User: A tryptophan sits on a helix of my target, a bacterial stress-response A/B barrel domain-containing protein. What makes a good binder for that patch?
Target: MPKMTRRGMLRQSGLAAGAITLLSMTPQTASAASNDSSVFHIFAFIWNEGVSAAQKERARKEILSFQGVIPGLMQTHVGPNISPRGKGYTFGGVMQFKDQAALDAYVQHPKHQALLVWLKPLIDAVELDLNS
Starting binder, 66 residues: QDIDTEVKELYKQFVKENEGKEYDDADFGQFVAEKLEEKAGNVEFMEKLQEANKRFLKELKKEKQQ

Modelled complex:
């Protein structure tokens, strides 16, 4: 039963069956999307002139510190934008909430509001909230 | 009472408490948020505070360049 056998098919693509099978198995992907009530809060910043590297790192750390503290926050990814196509948005992230109610509570949460007091004057931000 | 006055008074306190230390706008913003934590559950108040702090820091930046 080991799908990760050392036979050549694992070596050809690392997990070759995964790559091709995943692309051709759309119904399984649809089944795996059973958590379509999740809300992904996506954001990107343009930093105002004069914002230091230390301030940018402070933002990253403070946003990461919400993980395990904010109810319903499932995952957090945040940091510098490594894309050359960011159009000035050099920093961003995604926060996955279990549902819309969890995101709404985050918006009102004292820790989020405290972050915005110092962060909001330093950035121009765009946000996307997606069901998935 | 007046939120812009409150931010200005918090800055005076912040400077006094941090005399001789290096600090930046993020340090002041965190100080403001901590001092007004009891009101943090009021989103409308916090949004007004965020805007007031932005106005104050803009004015402060012009003064620091003198």

Expert: That is the target's W118, near its hydrophobic V117 and P121 and charged R58 and K120. The binder faces them with its second and third helices and a loop. Every structure and binding effect here is predicted, and none is measured. Each design is compared with the working design, the best so far.

User: The binder's A26 rests against target R58 and W118, while its Q50 hydrogen-bonds to target Q113 and touches L116, V117 and K120. How do A26->V and Q50->T rate?

Expert: Harmful, the predictions suggest, and the placement is uncertain. Threonine may be too short to reach Q113, or valine too bulky beside W118.

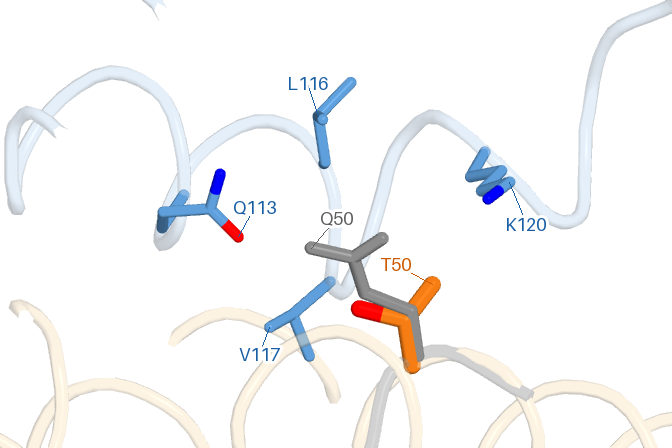
Q50->T, overlaid on the earlier pose near target Q113, L116, V117 and K120, with the old side chain gray, the new orange and target residues blue. In every panel, a dashed line is a polar contact in that particular model; some don't hold up in repeat predictions, and the text doesn't count them.

User: Binder Q30 hydrogen-bonds to target R58. With A26->G and Q30->R, does it bind less well?

Expert: Yes, less well in the model, with no dependable arrangement. Glycine gives up the methyl group facing W118 and may loosen the helix, but neither mutation is isolated.

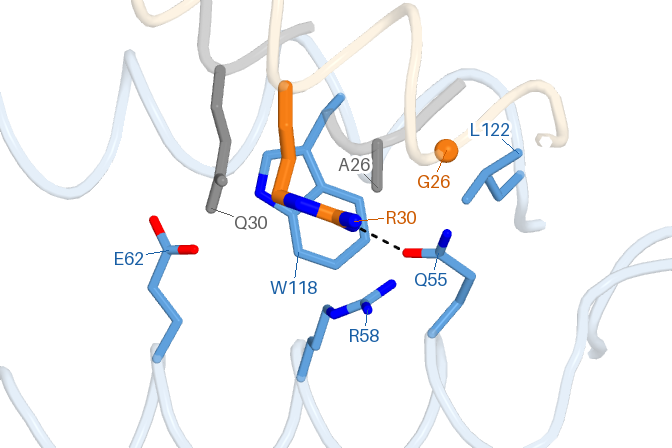
Q30->R and A26->G near target Q55, R58 and W118.

User: Binder V43 contacts target Q108, and binder L49 grazes target V117. Do V43->N and L49->W make a better binder?

Expert: No, a poorer one is predicted, its position unresolved. Asparagine may weaken a nonpolar contact, or tryptophan may crowd the interface.

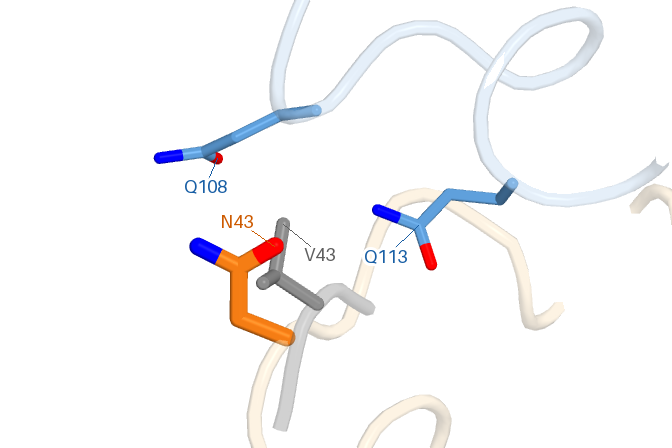
V43->N near target Q108 and Q113.

User: Binder G29 brushes target V117 and W118. Is G29->S better or worse, together with Q30->L and V43->L at the R58 and Q108 contacts?

Expert: Worse, as modelled, with no clear docking. Leucine's side chain cannot make Q30's hydrogen bond, and serine may lack room.

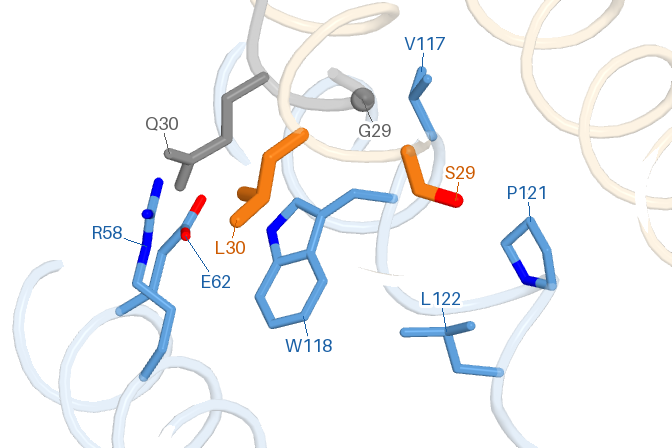
Q30->L and G29->S near target R58, V117 and W118.

User: Binder A40 lies against target P110. Does A40->K, with G29->R facing V117 and W118, help or hurt?

Expert: It is expected to hurt, and the complex is poorly defined. Long, charged side chains may not fit where such small residues approach nonpolar surface.

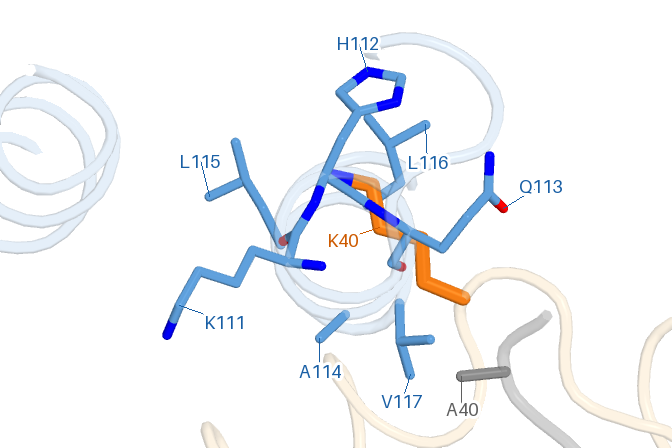
A40->K, overlaid on the earlier pose near target K111, Q113 and A114.

User: Binder E47 just reaches target Q113, and binder E59 has no lasting contact. How do E47->Q and E59->K rate?

Expert: Beneficial, by prediction, so both enter the working design. Q47 still only skims Q113 and K59 makes no regular contact. The binder becomes less negative, but contacts don't explain the gain.

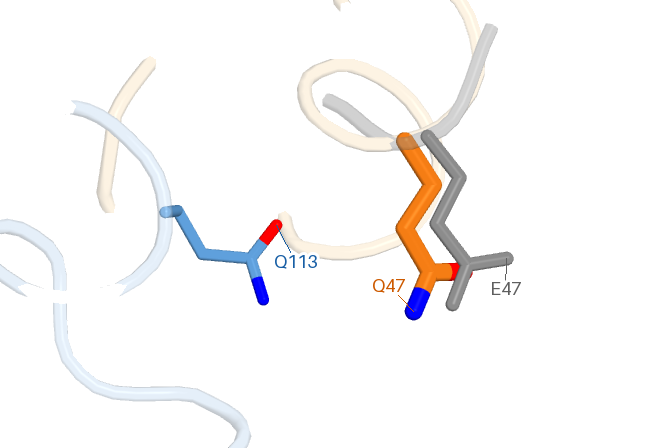
E47->Q near target Q113.

User: Binder Q50 now hydrogen-bonds to target Q113's side chain and backbone. Does Q50->E, with V43->S at the Q108 contact, bind less well?

Expert: Yes, much less well in the prediction, with no reliable placement. Glutamate lacks the amide hydrogens to donate to a backbone carbonyl, and serine offers less nonpolar surface. Either could matter.

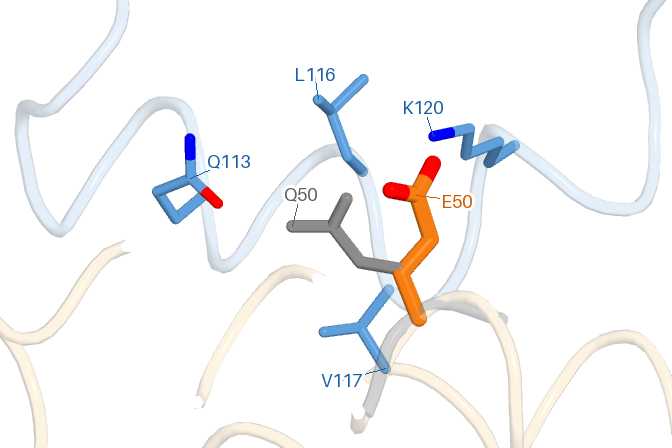
Q50->E, overlaid on the earlier pose near target Q113, L116, V117 and K120.

User: Binder K8, in the first helix, has no stable target contact. Is K8->P, with Q30->R at the R58 contact, a better binder?

Expert: No, it is modelled as far poorer, its orientation uncertain. Proline inside a helix could disrupt the fold and mask whatever arginine does.

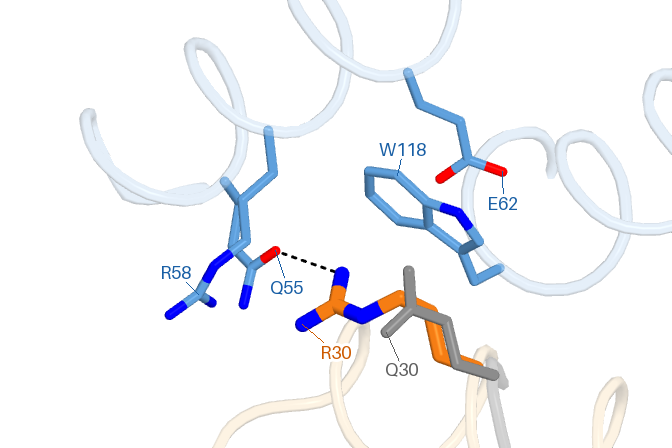
Q30->R near target Q55, R58 and W118.

User: What about Q30->R at that same contact with K35->Q and R55->K, two binder positions that don't engage the target: better or worse?

Expert: Much worse, by prediction. No trustworthy arrangement emerges, so contacts cannot show which mutation is responsible.

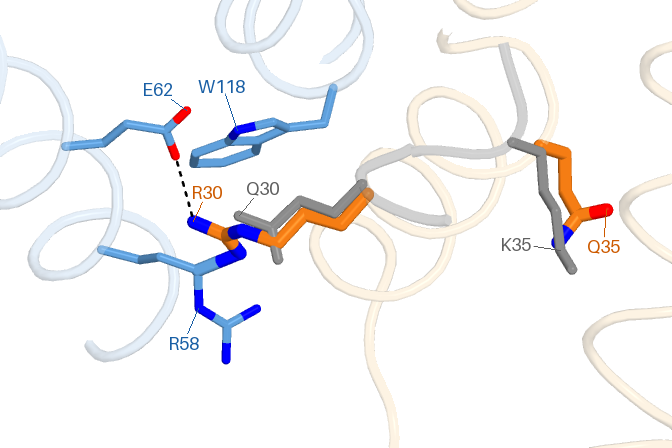
Q30->R and K35->Q near target R58, E62 and W118.

User: Binder E6 also has no regular target contact. Does E6->M help or hurt when Q30->R replaces the glutamine bonded to R58?

Expert: It helps greatly in the model, and both join the working design. M6 stays out of contact. R30 hydrogen-bonds to target Q55 and lies against W118 and R58, despite R58's like charge. Binder D27 trades its R58 salt bridge for a hydrogen bond to Q55, while binder A26 and N53 lose packing against R58 and V117, respectively. Arginine's reach and flat tip plausibly suit Q55 and the tryptophan ring, but its earlier pairings show that context matters, and E6->M may share the credit.

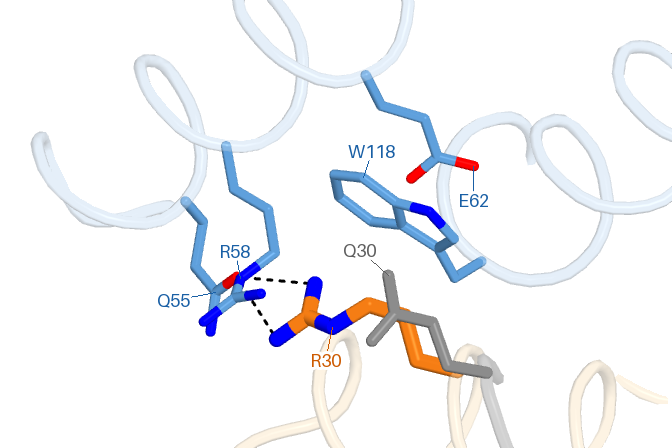
Q30->R beside target Q55, R58 and W118.

User: Neither E34 nor K64 of the binder keeps a target contact. How do E34->A and K64->R rate?

Expert: Very harmful, as computed. The replacements make no lasting contact either, so the interface offers no explanation.

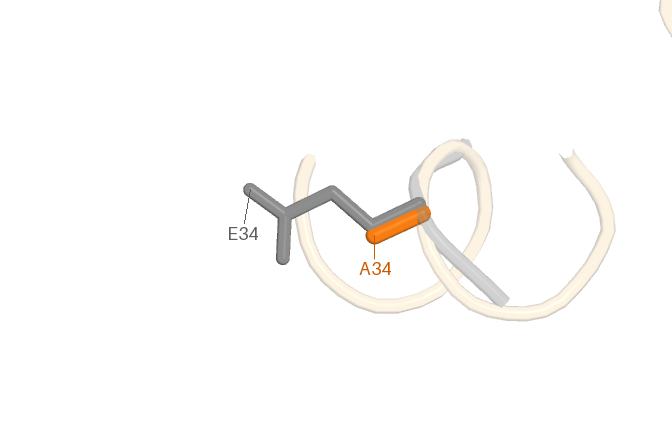
E34->A, with no target residue close enough to draw.

User: Binder Y23 and E38 likewise lack such contacts. Do Y23->F, E38->D and K64->R make it bind less well?

Expert: No, it is predicted to bind better, and all three enter the working design. None gains a contact, leaving the cause unclear. Since K64->R appears in both designs, the previous drop may owe more to E34->A.

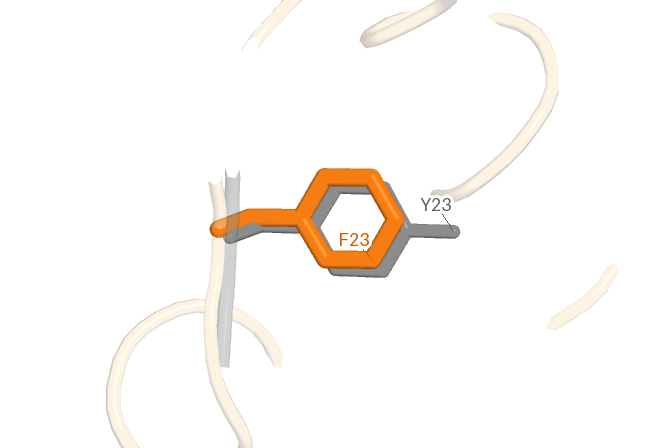
Y23->F, with no target residue near enough to show.

User: Binder Q47 skims target Q113, and binder K54 rests on target P121. Do Q47->G and K54->L give a better binder?

Expert: No, they are on par in the model, so the working design stays. G47 still skims Q113, L54 touches K120 and P121, and binder A26 reaches target L122. Binder M46 and L49 lose contact with target A114 and V117, respectively, so gains and losses may cancel.

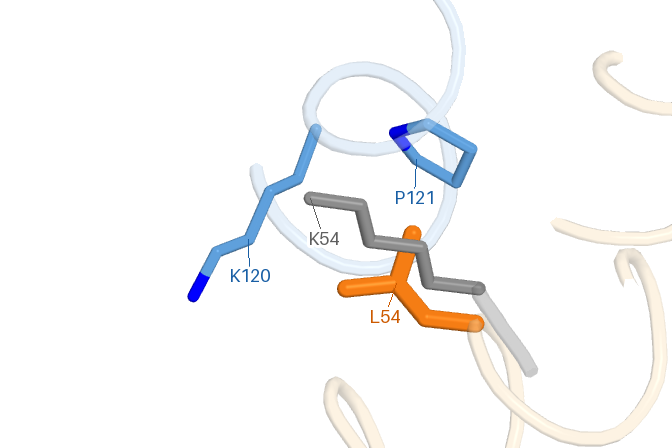
K54->L near target K120 and P121.

User: Binder R30 bonds to target Q55 and leans on W118, while binder L49 now sits against target V117. Are R30->N and L49->M better or worse?

Expert: Far worse, by prediction. N30 touches and hydrogen-bonds to W118 but misses Q55, and M49 slips off V117. Binder D27, A33 and M46 also lose target Q55, V117 and A114, respectively. Asparagine seems too short to bridge the site, though methionine may contribute.

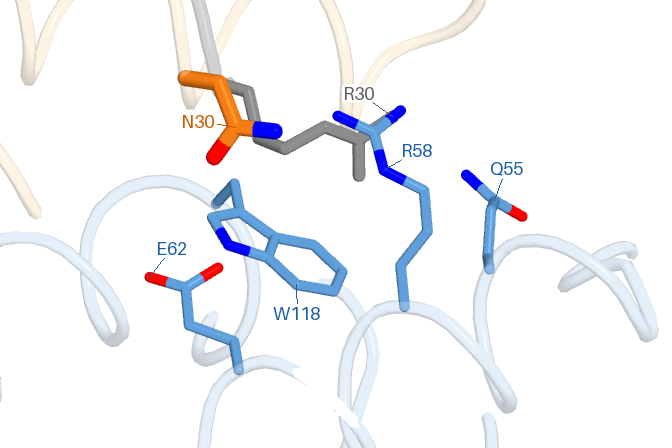
R30->N near target Q55, R58 and W118.

User: Binder D27, V43 and E51 meet target Q55, Q108 and K120, respectively. Do D27->M, V43->A and E51->L help or hurt?

Expert: They are expected to hurt badly, and the docking is doubtful. Nonpolar replacements cannot keep D27's hydrogen bond or E51's salt bridge, and alanine offers Q108 less surface.

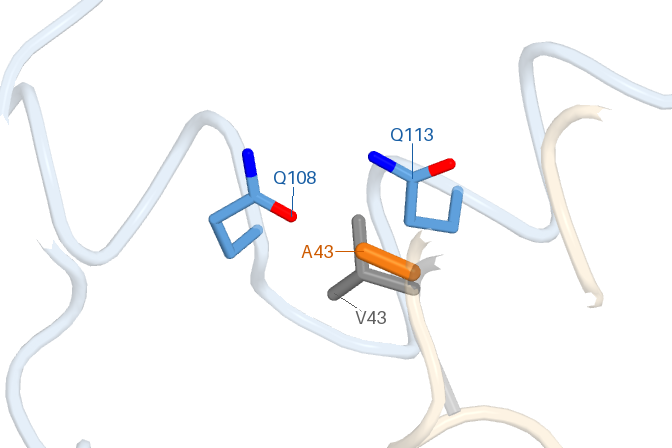
V43->A near target Q108 and Q113.

User: Binder A40 contacts target P110, G41 brushes it, and binder L57 touches target P121. How do A40->P, G41->E and L57->V rate?

Expert: Strongly harmful in the prediction, with no settled placement. Adding proline and removing glycine may distort the turn between helices, and valine may fall short of P121.

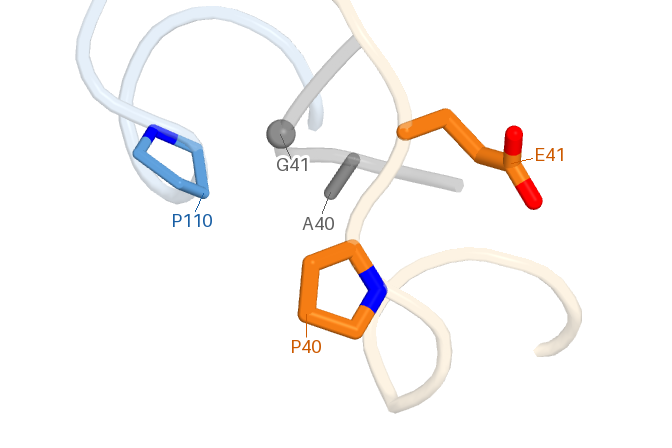
A40->P and G41->E, overlaid on the earlier pose near target P110.

User: Binder F23 and R55 have no persistent target contacts. With F23->Y and R55->K, does it bind less well?

Expert: No, about as well, as modelled, and the working design is unchanged. Neither gains a contact. This hints that phenylalanine alone did not drive the earlier improvement.

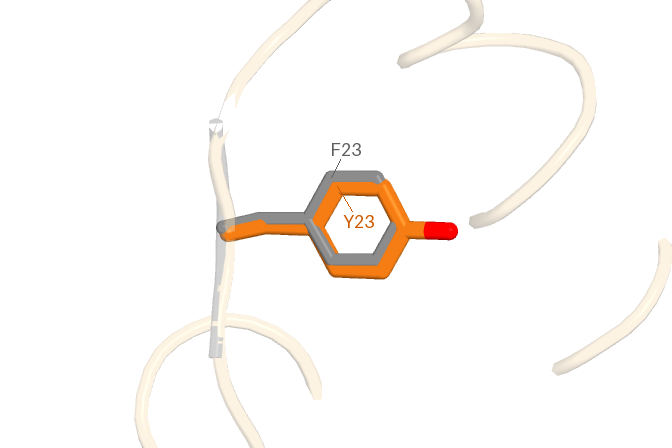
F23->Y, with no target residue close enough to draw.

User: Binder D27 bonds to target Q55, binder M46 lies on target Q113 and A114, and binder K54 on target P121. Do D27->M, M46->I and K54->E make a better binder?

Expert: No, a far poorer one is predicted, with an unreliable pose. Both designs containing D27->M fare badly, pointing to the Q55 bond, though branched isoleucine or the reversed charge could also matter.

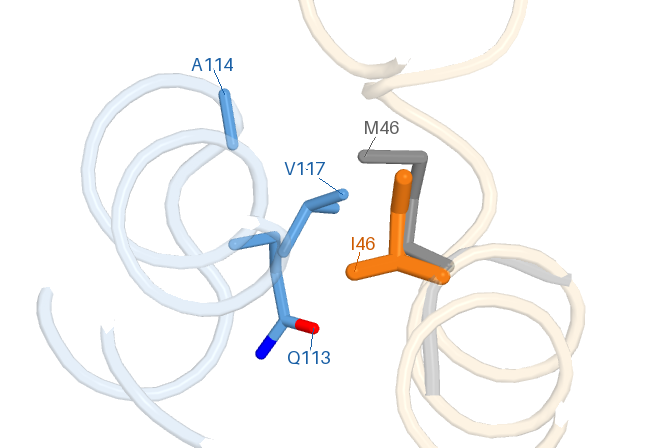
M46->I, overlaid on the earlier pose near target Q113, A114 and V117.

User: Which design is best overall, and what does this target want?

Expert: The working design, carrying E6->M, Y23->F, Q30->R, E38->D, E47->Q, E59->K and K64->R, is predicted to bind far better than the start, with a confidently modelled interface.
Final binder: QDIDTMVKELYKQFVKENEGKEFDDADFGRFVAEKLEDKAGNVEFMQKLQEANKRFLKKLKKERQQ

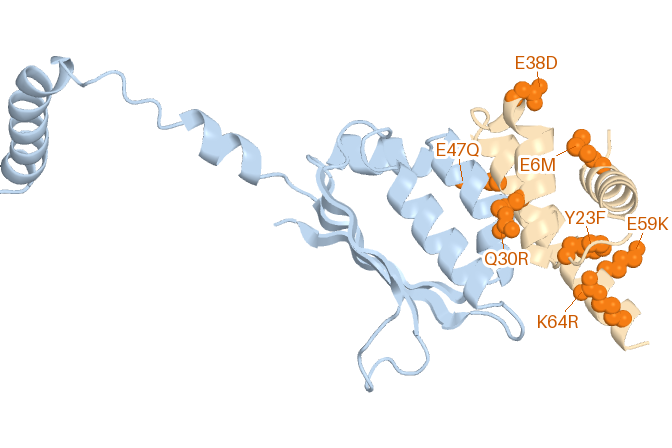
The whole final complex, with the target pale blue, the binder pale orange and side chains that differ from the start as orange spheres.

The predictions favor polar partners for target Q55, here binder D24, D27 and a long R30 that also covers target W118. They favor an amide at binder position 50 for target Q113, binder N53 for the backbone of target V117, and an acid at binder position 51 for target K120.

Nonpolar contacts carry the rest: binder V32, A33 and L49 on target V117, M46 on A114, V43 on Q108 and L57 on P121. Binder position 54 appears to accept lysine or leucine, while 26, 29 and 40 seem best kept as alanine, glycine and alanine.

Because mutations come in groups and positions outside the interface also shift the outcome, each preference is an inference. On that basis, the predictions favor avoiding prolines in helices, bulk at the small positions, and the loss of hydrogen bonds to target Q55 and Q113.